The site on this molybdopterin molybdotransferase from Panagrolaimus posed an awkward chemical problem. Its helices, strand and loops mixed arginines and acidic side chains with only scattered nonpolar ones, so a binder had to fit a patchwork of opposite charges while competing with the water around them.

The target sequence: MSEKLLMLVGIITISTSKVKDPESDVSGPTLETLFSESKVLKDVKIYRRDIINDQMQRIVAHLESFATNGCDVVITTGGTGFAPDDVTPEATRKVIQRECNGIVQALINRSLAATPMAALTRLVAGIRDHTLIINLPGSPKACKECFEVLEPILNHAVDLLKNAKTDIAQVHSEIQMEGSIEEVQ

The starting design, a helical minibinder of 71 residues: SLAEEIEEKYEELLNAKTSEEAQDTYRELMKLLKKAAKEDPAYKEFADEVTEIFDEIEDKLIKRDMEEKRQ

A model of the two together, with the target as the first chain:
Amino acid sequence: MSEKLLMLVGIITISTSKVKDPESDVSGPTLETLFSESKVLKDVKIYRRDIINDQMQRIVAHLESFATNGCDVVITTGGTGFAPDDVTPEATRKVIQRECNGIVQALINRSLAATPMAALTRLVAGIRDHTLIINLPGSPKACKECFEVLEPILNHAVDLLKNAKTDIAQVHSEIQMEGSIEEVQ
Amino acid sequence: SLAEEIEEKYEELLNAKTSEEAQDTYRELMKLLKKAAKEDPAYKEFADEVTEIFDEIEDKLIKRDMEEKRQ
């Protein structure tokens, strides 16, 4: 507990209109501020804040890139409604290996307390190797509400994922006699 | 001048070596183009072209980055 835990956070705004007018993205900067200024989350560093359009292959590639570059948490905002181009949940499902249904339920419960329209959001949360990927709705208000849910749990969630990574690396080192580890991550 | 800044940032975008550079440069360039479009509407059409170019560059850089990390 005396050593600071670094939490590397990636933020991706998924919006074709905001790619064309990046200054209009309020949700991405809001999330960056919430993570960076949190008094609950330990030692947060923002890896990157990207803005990309609503294309399946683009979303998948960015999620995979953030995970491979060492993000502990990747947050998306946008692309979670009922429009035909709202494909963030489907793209996220292609990237994750294990679903985090409890996180999604907690997010939706919080958003429903604010408005019945939250029933119309489609969210996915899951794990890819040692990265937690979480979809959020596109509005800044919904992002703040969802952050209230995430803030008390993310330190522990990241600790659990890092402990699993350490355990796998230790086993591989013992088998391979201190060789380099090509991770099964 | 604004036009000179736009040309410089556009060249930076075309030569970006990483997705991070492309993303950062693109956001700066679009900010400049939005400002320029207030005085010359031709910059709005150029911004649309820049967006398409950015999409192509980003796809290439992301795929290359993933390929290099898997080797």

Nothing here was measured at the bench; every structure and every effect on binding came from a model's predictions. In each round, a script made one mutation in the current lead, meaning the best design up to that point.

## Round 1: Asp55Arg

Asp55Arg came first, and the result was predicted to be a far looser binder than the starting design. On the binder's third helix, Asp55 had formed a salt bridge with target Arg58 and a hydrogen bond with target Asn53. With arginine there, the model found no convincing way to dock the binder, plausibly because attraction to Arg58 had become repulsion. The starting design stayed in the lead.

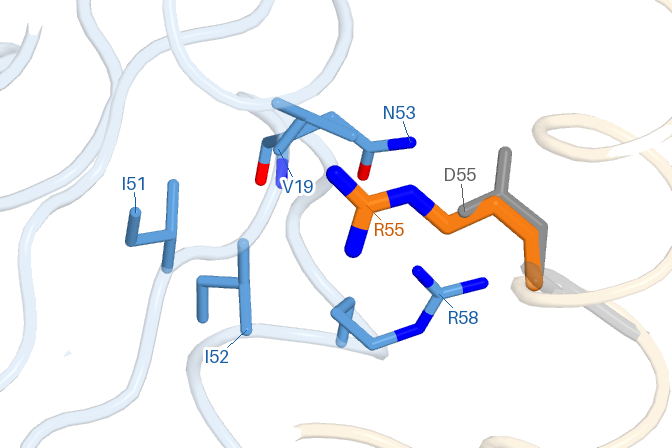
Asp55Arg laid onto the earlier design's pose, with the old side chain in gray, the new one in orange, and target Val19, Ile51, Ile52, Asn53 and Arg58 in blue. In every panel, a dashed line is a polar contact in that particular model; the text follows the consensus of the predictions, so the two can differ.

## Round 2: Glu58Phe

The short version for Glu58Phe: likely much worse binding. The binder's Glu58, also on helix 3, had hydrogen-bonded to target His62 while sitting close to the like charge of target Asp50. Phenylalanine removed that charge, but it was bulky and could not supply the hydrogen bond, probably a poor trade in such polar surroundings. No reliable complex emerged, and the mutation was dropped.

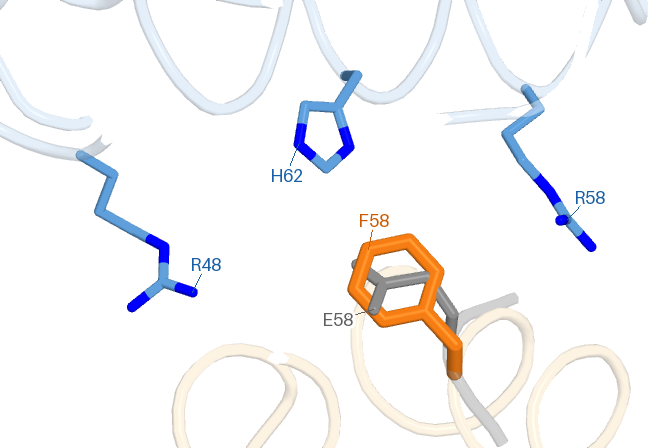
Glu58Phe with target Arg48, Arg58 and His62.

## Round 3: Met66His

The model estimated that Met66His sharply diminished binding. Near the end of helix 3, Met66 had rested against target Glu64, Ser65 and Thr68. Even polar residues offer carbon atoms to lean on, and a flexible methionine may have fitted them better than a rigid, polar ring could. The variant could not be placed with confidence, so methionine stayed.

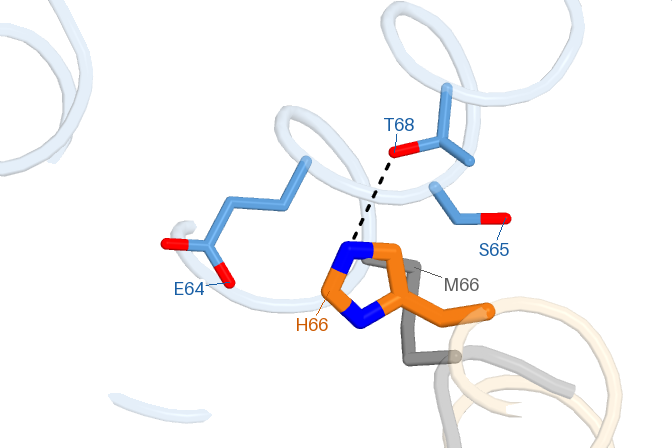
Met66His beside target Glu64, Ser65 and Thr68.

## Round 4: Lys44Glu

In the model, Lys44Glu appeared to leave the binder neither better nor worse at binding. This helix 3 position made no lasting contact with the target before or after, which probably explained why a full charge reversal mattered so little. The mutation was not kept.

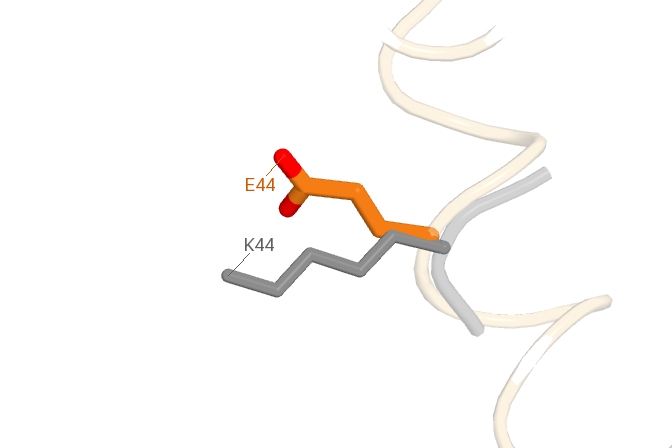
Lys44Glu, with no target residue near enough to draw.

## Round 5: Asp59Thr

Under Asp59Thr, predicted affinity went up substantially. Asp59, on helix 3, had formed a salt bridge with target Arg58, whereas threonine only grazed that residue. Meanwhile, binder Glu58 picked up a salt bridge to Arg58 and binder Gln23 settled against target Ile51. Some packing was lost, between binder Arg27 and target Pro22 and between binder Glu58 and target His62.

One reading was that the binder's Asp55, Glu58 and Asp59 had crowded too much negative charge together, and a neutral residue at 59 let the others pair better with the arginine. This variant became the current lead.

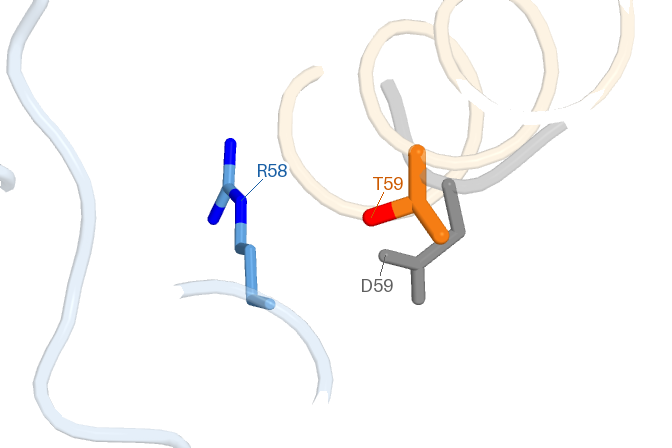
Asp59Thr next to target Arg58.

## Round 6: Arg27Ala

Next came Arg27Ala, which was modelled as a much looser binder than the current lead. From helix 2, Arg27 had hydrogen-bonded to the backbone of target Arg49, despite the two residues' shared positive charge. Alanine removed the repulsion but could not reach across to make that bond, and no dependable binding arrangement was found. The arginine seemed to be worth its electrostatic cost, and it stayed.

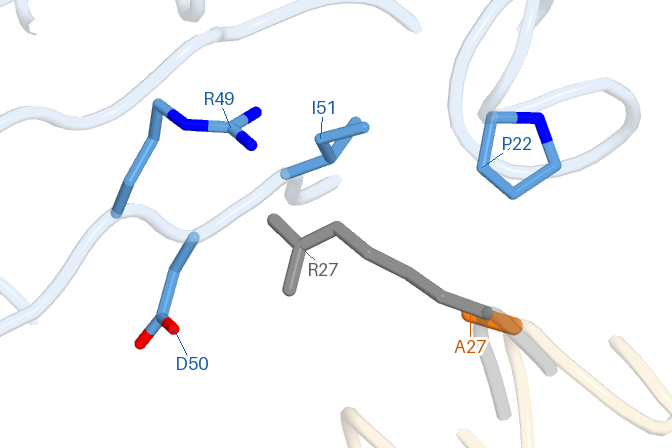
Arg27Ala with target Pro22, Arg49, Asp50 and Ile51.

## Round 7: Glu58Asp

For Glu58Asp, the verdict was likely better binding. Aspartate kept the salt bridge to target Arg58 and the hydrogen bond to target His62, but, being one carbon shorter, no longer sat close to target Asp50. Binder Phe54 also came into contact with target Val19. Unlike phenylalanine at position 58, the shorter acid apparently eased the repulsion while preserving the useful polar bonds. It joined Thr59 in the current lead.

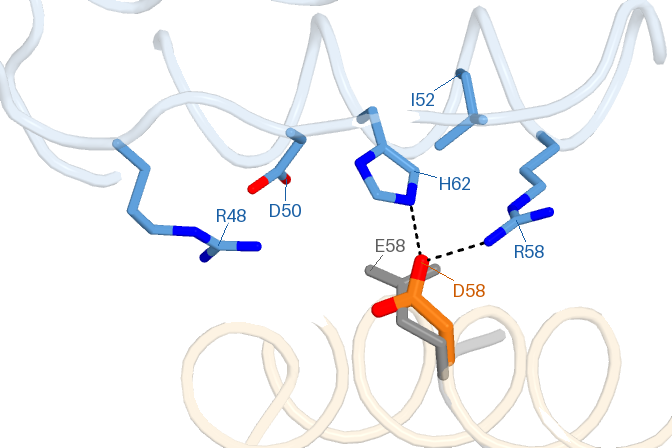
Glu58Asp among target Arg48, Asp50, Ile52, Arg58 and His62.

## Round 8: Asp55Trp

By the model's estimate, Asp55Trp weakened binding greatly. Tryptophan spread across target Val19, Asn53 and Arg58, and new packing appeared along the binder's helix 2. However, target Arg58 lost its salt bridges to binder positions 55 and 58, and binder Phe54 left target Val19. Together with Asp55Arg, this suggested that negative charge here mattered more than covering extra surface. Asp55 was retained.

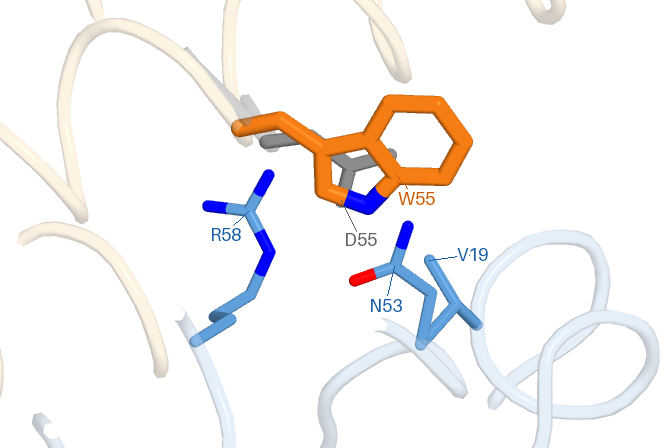
Asp55Trp with target Val19, Asn53 and Arg58.

## Round 9: Arg27Tyr

In the prediction, Arg27Tyr left the binder far worse at holding the target. The tyrosine lay against target Pro22 but gave up arginine's hydrogen bond to the backbone of target Arg49. Although new contacts formed elsewhere, binder Gln23 lost its bond to the backbone of target Ile51, and binder Tyr26 and Phe54 lost packing. Neither a small nor an aromatic residue had replaced arginine successfully, which pointed to its long reach as a hydrogen-bond donor. The lead was unchanged.

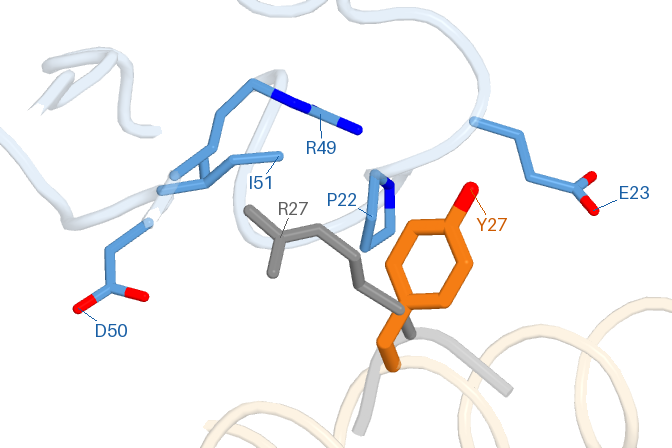
Arg27Tyr near target Pro22, Glu23, Arg49, Asp50 and Ile51.

## Round 10: Met66Arg

With Met66Arg, computed affinity fell steeply. Arginine might have been expected to pair with target Glu64, part of the patch that methionine covered, but the model produced no trustworthy complex. As with histidine, a polar side chain seemed ill suited to this spot, perhaps because of the cost of stripping away its water. The mutation was discarded.

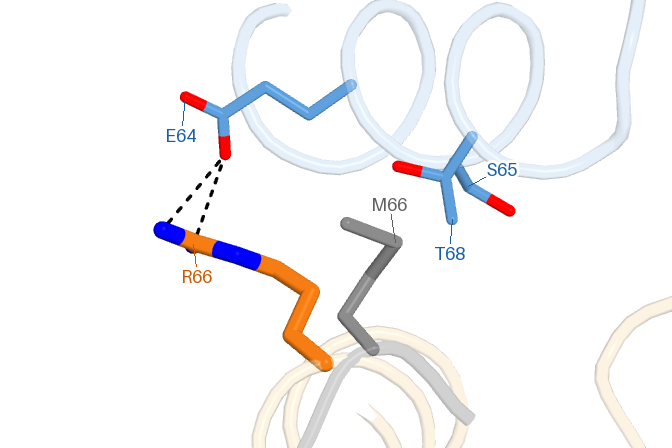
Met66Arg beside target Glu64, Ser65 and Thr68.

## Round 11: Met66Leu

This round tested Met66Leu, and the result was predicted to bind more tightly than the current lead. Leucine maintained contact with target Glu64 and Ser65 while exchanging Thr68 for Ala61. Unlike histidine and arginine, it kept the position nonpolar, and its branched shape may have fitted more snugly beside the alanine's methyl group. Leu66 was carried forward with Asp58 and Thr59.

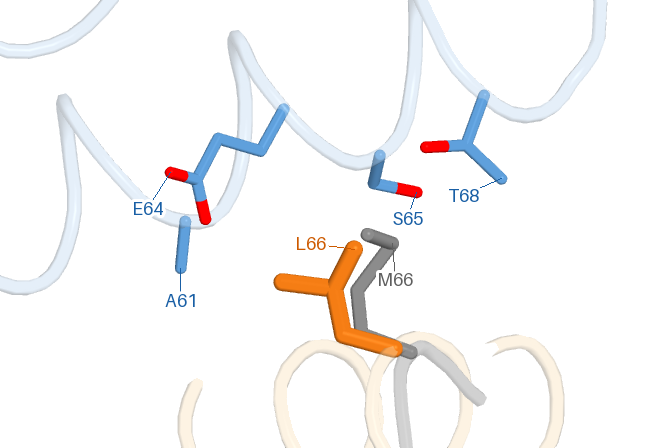
Met66Leu with target Ala61, Glu64, Ser65 and Thr68.

## Round 12: Gln23Trp

In brief, Gln23Trp likely made binding much worse. On helix 2, Gln23 had leaned on target Asp50 and hydrogen-bonded to the backbone of target Ile51. Tryptophan touched target Pro22, Asp50 and Ile51 and bonded to the backbone of Arg49 instead. Binder Arg27 lost its own bond to that backbone, and binder Tyr26 came away from target Pro22. The large ring seemed to win contacts at its neighbours' expense, and glutamine stayed.

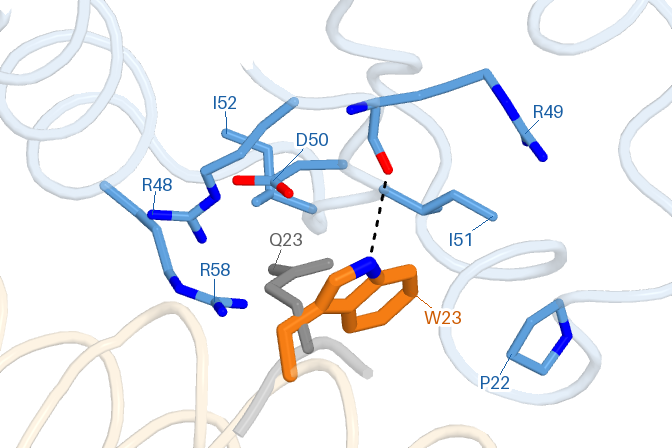
Gln23Trp among target Pro22, Arg48, Arg49, Asp50, Ile51, Ile52 and Arg58.

## Round 13: Lys34Leu

The model indicated that Lys34Leu reduced binding. Lys34, farther along helix 2, had formed salt bridges with target Asp21 and Glu23, whereas leucine merely rested against Asp21. The nonpolar side chain presumably could not make up for the lost attraction to this acidic patch. Binder Asp58 and Thr59 also lost some contact with target Arg58. The lead kept its lysine.

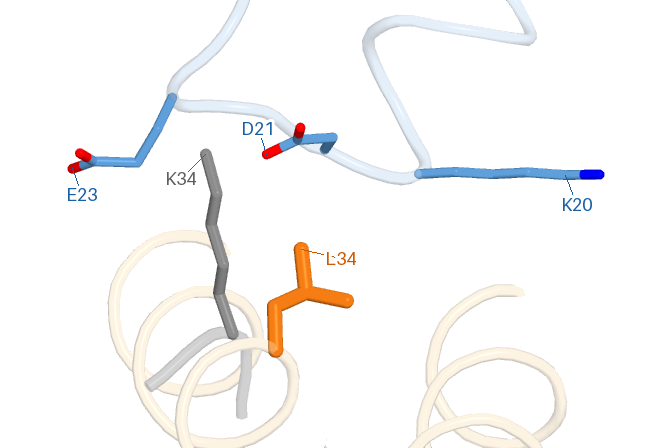
Lys34Leu near target Lys20, Asp21 and Glu23.

## Round 14: Ser1Gly

As modelled, Ser1Gly appeared to leave binding about where it was. Neither serine nor glycine engaged the target consistently from the loop at the binder's N-terminus, so there was probably little to gain or lose. Serine remained.

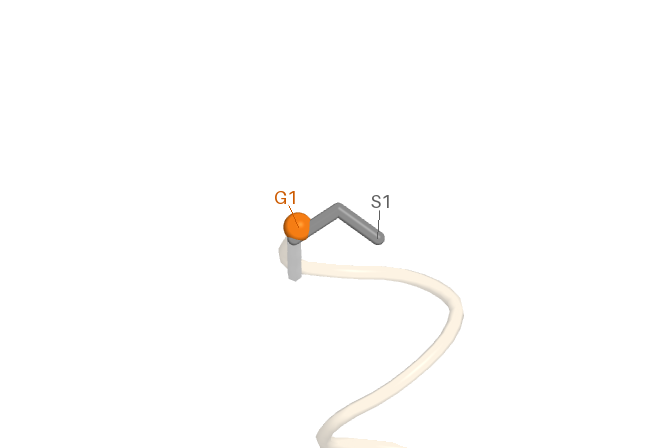
Ser1Gly, with no target residue within drawing distance.

## Round 15: Glu52Asp

Under Glu52Asp, expected affinity held steady. The same shortening had helped at binder position 58, but at this point on helix 3 neither acid had a stable partner on the target. The value of the swap seemed to depend on its surroundings, and here it was not adopted.

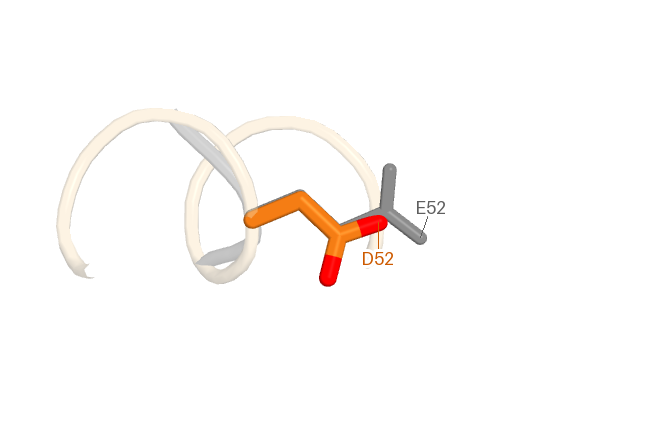
Glu52Asp, with no target residue close enough to appear.

## Round 16: Lys69Gly

The mutation under test was Lys69Gly, and it gave a far looser predicted binder than the current lead. Lys69 had lain along target Thr68 and hydrogen-bonded to target Asn69. Glycine only brushed Thr68, and binder Asp58 also lost its packing against target Arg58. Besides removing the side chain, glycine may have frayed the end of helix 3. The mutation was rejected.

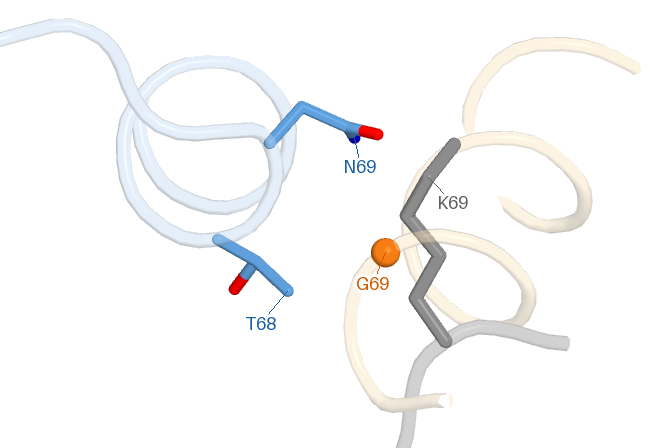
Lys69Gly with target Thr68 and Asn69, the old binder laid onto the new pose.

## The best design

The best design combined Glu58Asp, Asp59Thr and Met66Leu, all on helix 3. It was predicted to bind far better than the starting design, and its interface was modelled with confidence.

Its sequence: SLAEEIEEKYEELLNAKTSEEAQDTYRELMKLLKKAAKEDPAYKEFADEVTEIFDEIDTKLIKRDLEEKRQ

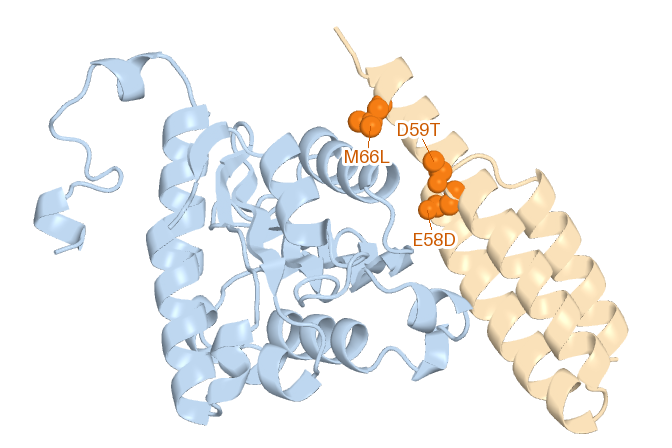
The whole final complex, with the target in pale blue, the binder in pale orange, and the mutated side chains Asp58, Thr59 and Leu66 as orange spheres.

## What this target wanted

On the binder's helix 2, the predictions favored long polar side chains: Gln23 and Arg27 to hydrogen-bond with the backbone of the target's strand, and Lys34 to pair with target Asp21 and Glu23. Binder Tyr26 and Met30 covered nonpolar surface around target Pro22, though neither was varied.

On helix 3, they favored carefully placed negative charge around target Arg58, with aspartates at binder positions 55 and 58 and a neutral threonine at 59, which hydrogen-bonded to that arginine in the final complex. Farther along, they preferred a nonpolar residue at 66, with leucine the best of those tried, and lysine over glycine at 69 to reach target Thr68 and Asn69. The mutations at binder positions 1, 44 and 52 made little difference.

The predictions argued against aromatic rings in place of the polar contacts at binder positions 23, 27, 55 and 58, and against cutting back the side chains at 27 and 69. They also disfavored positive charge at 55, loss of charge at 34, and polar or charged residues at 66.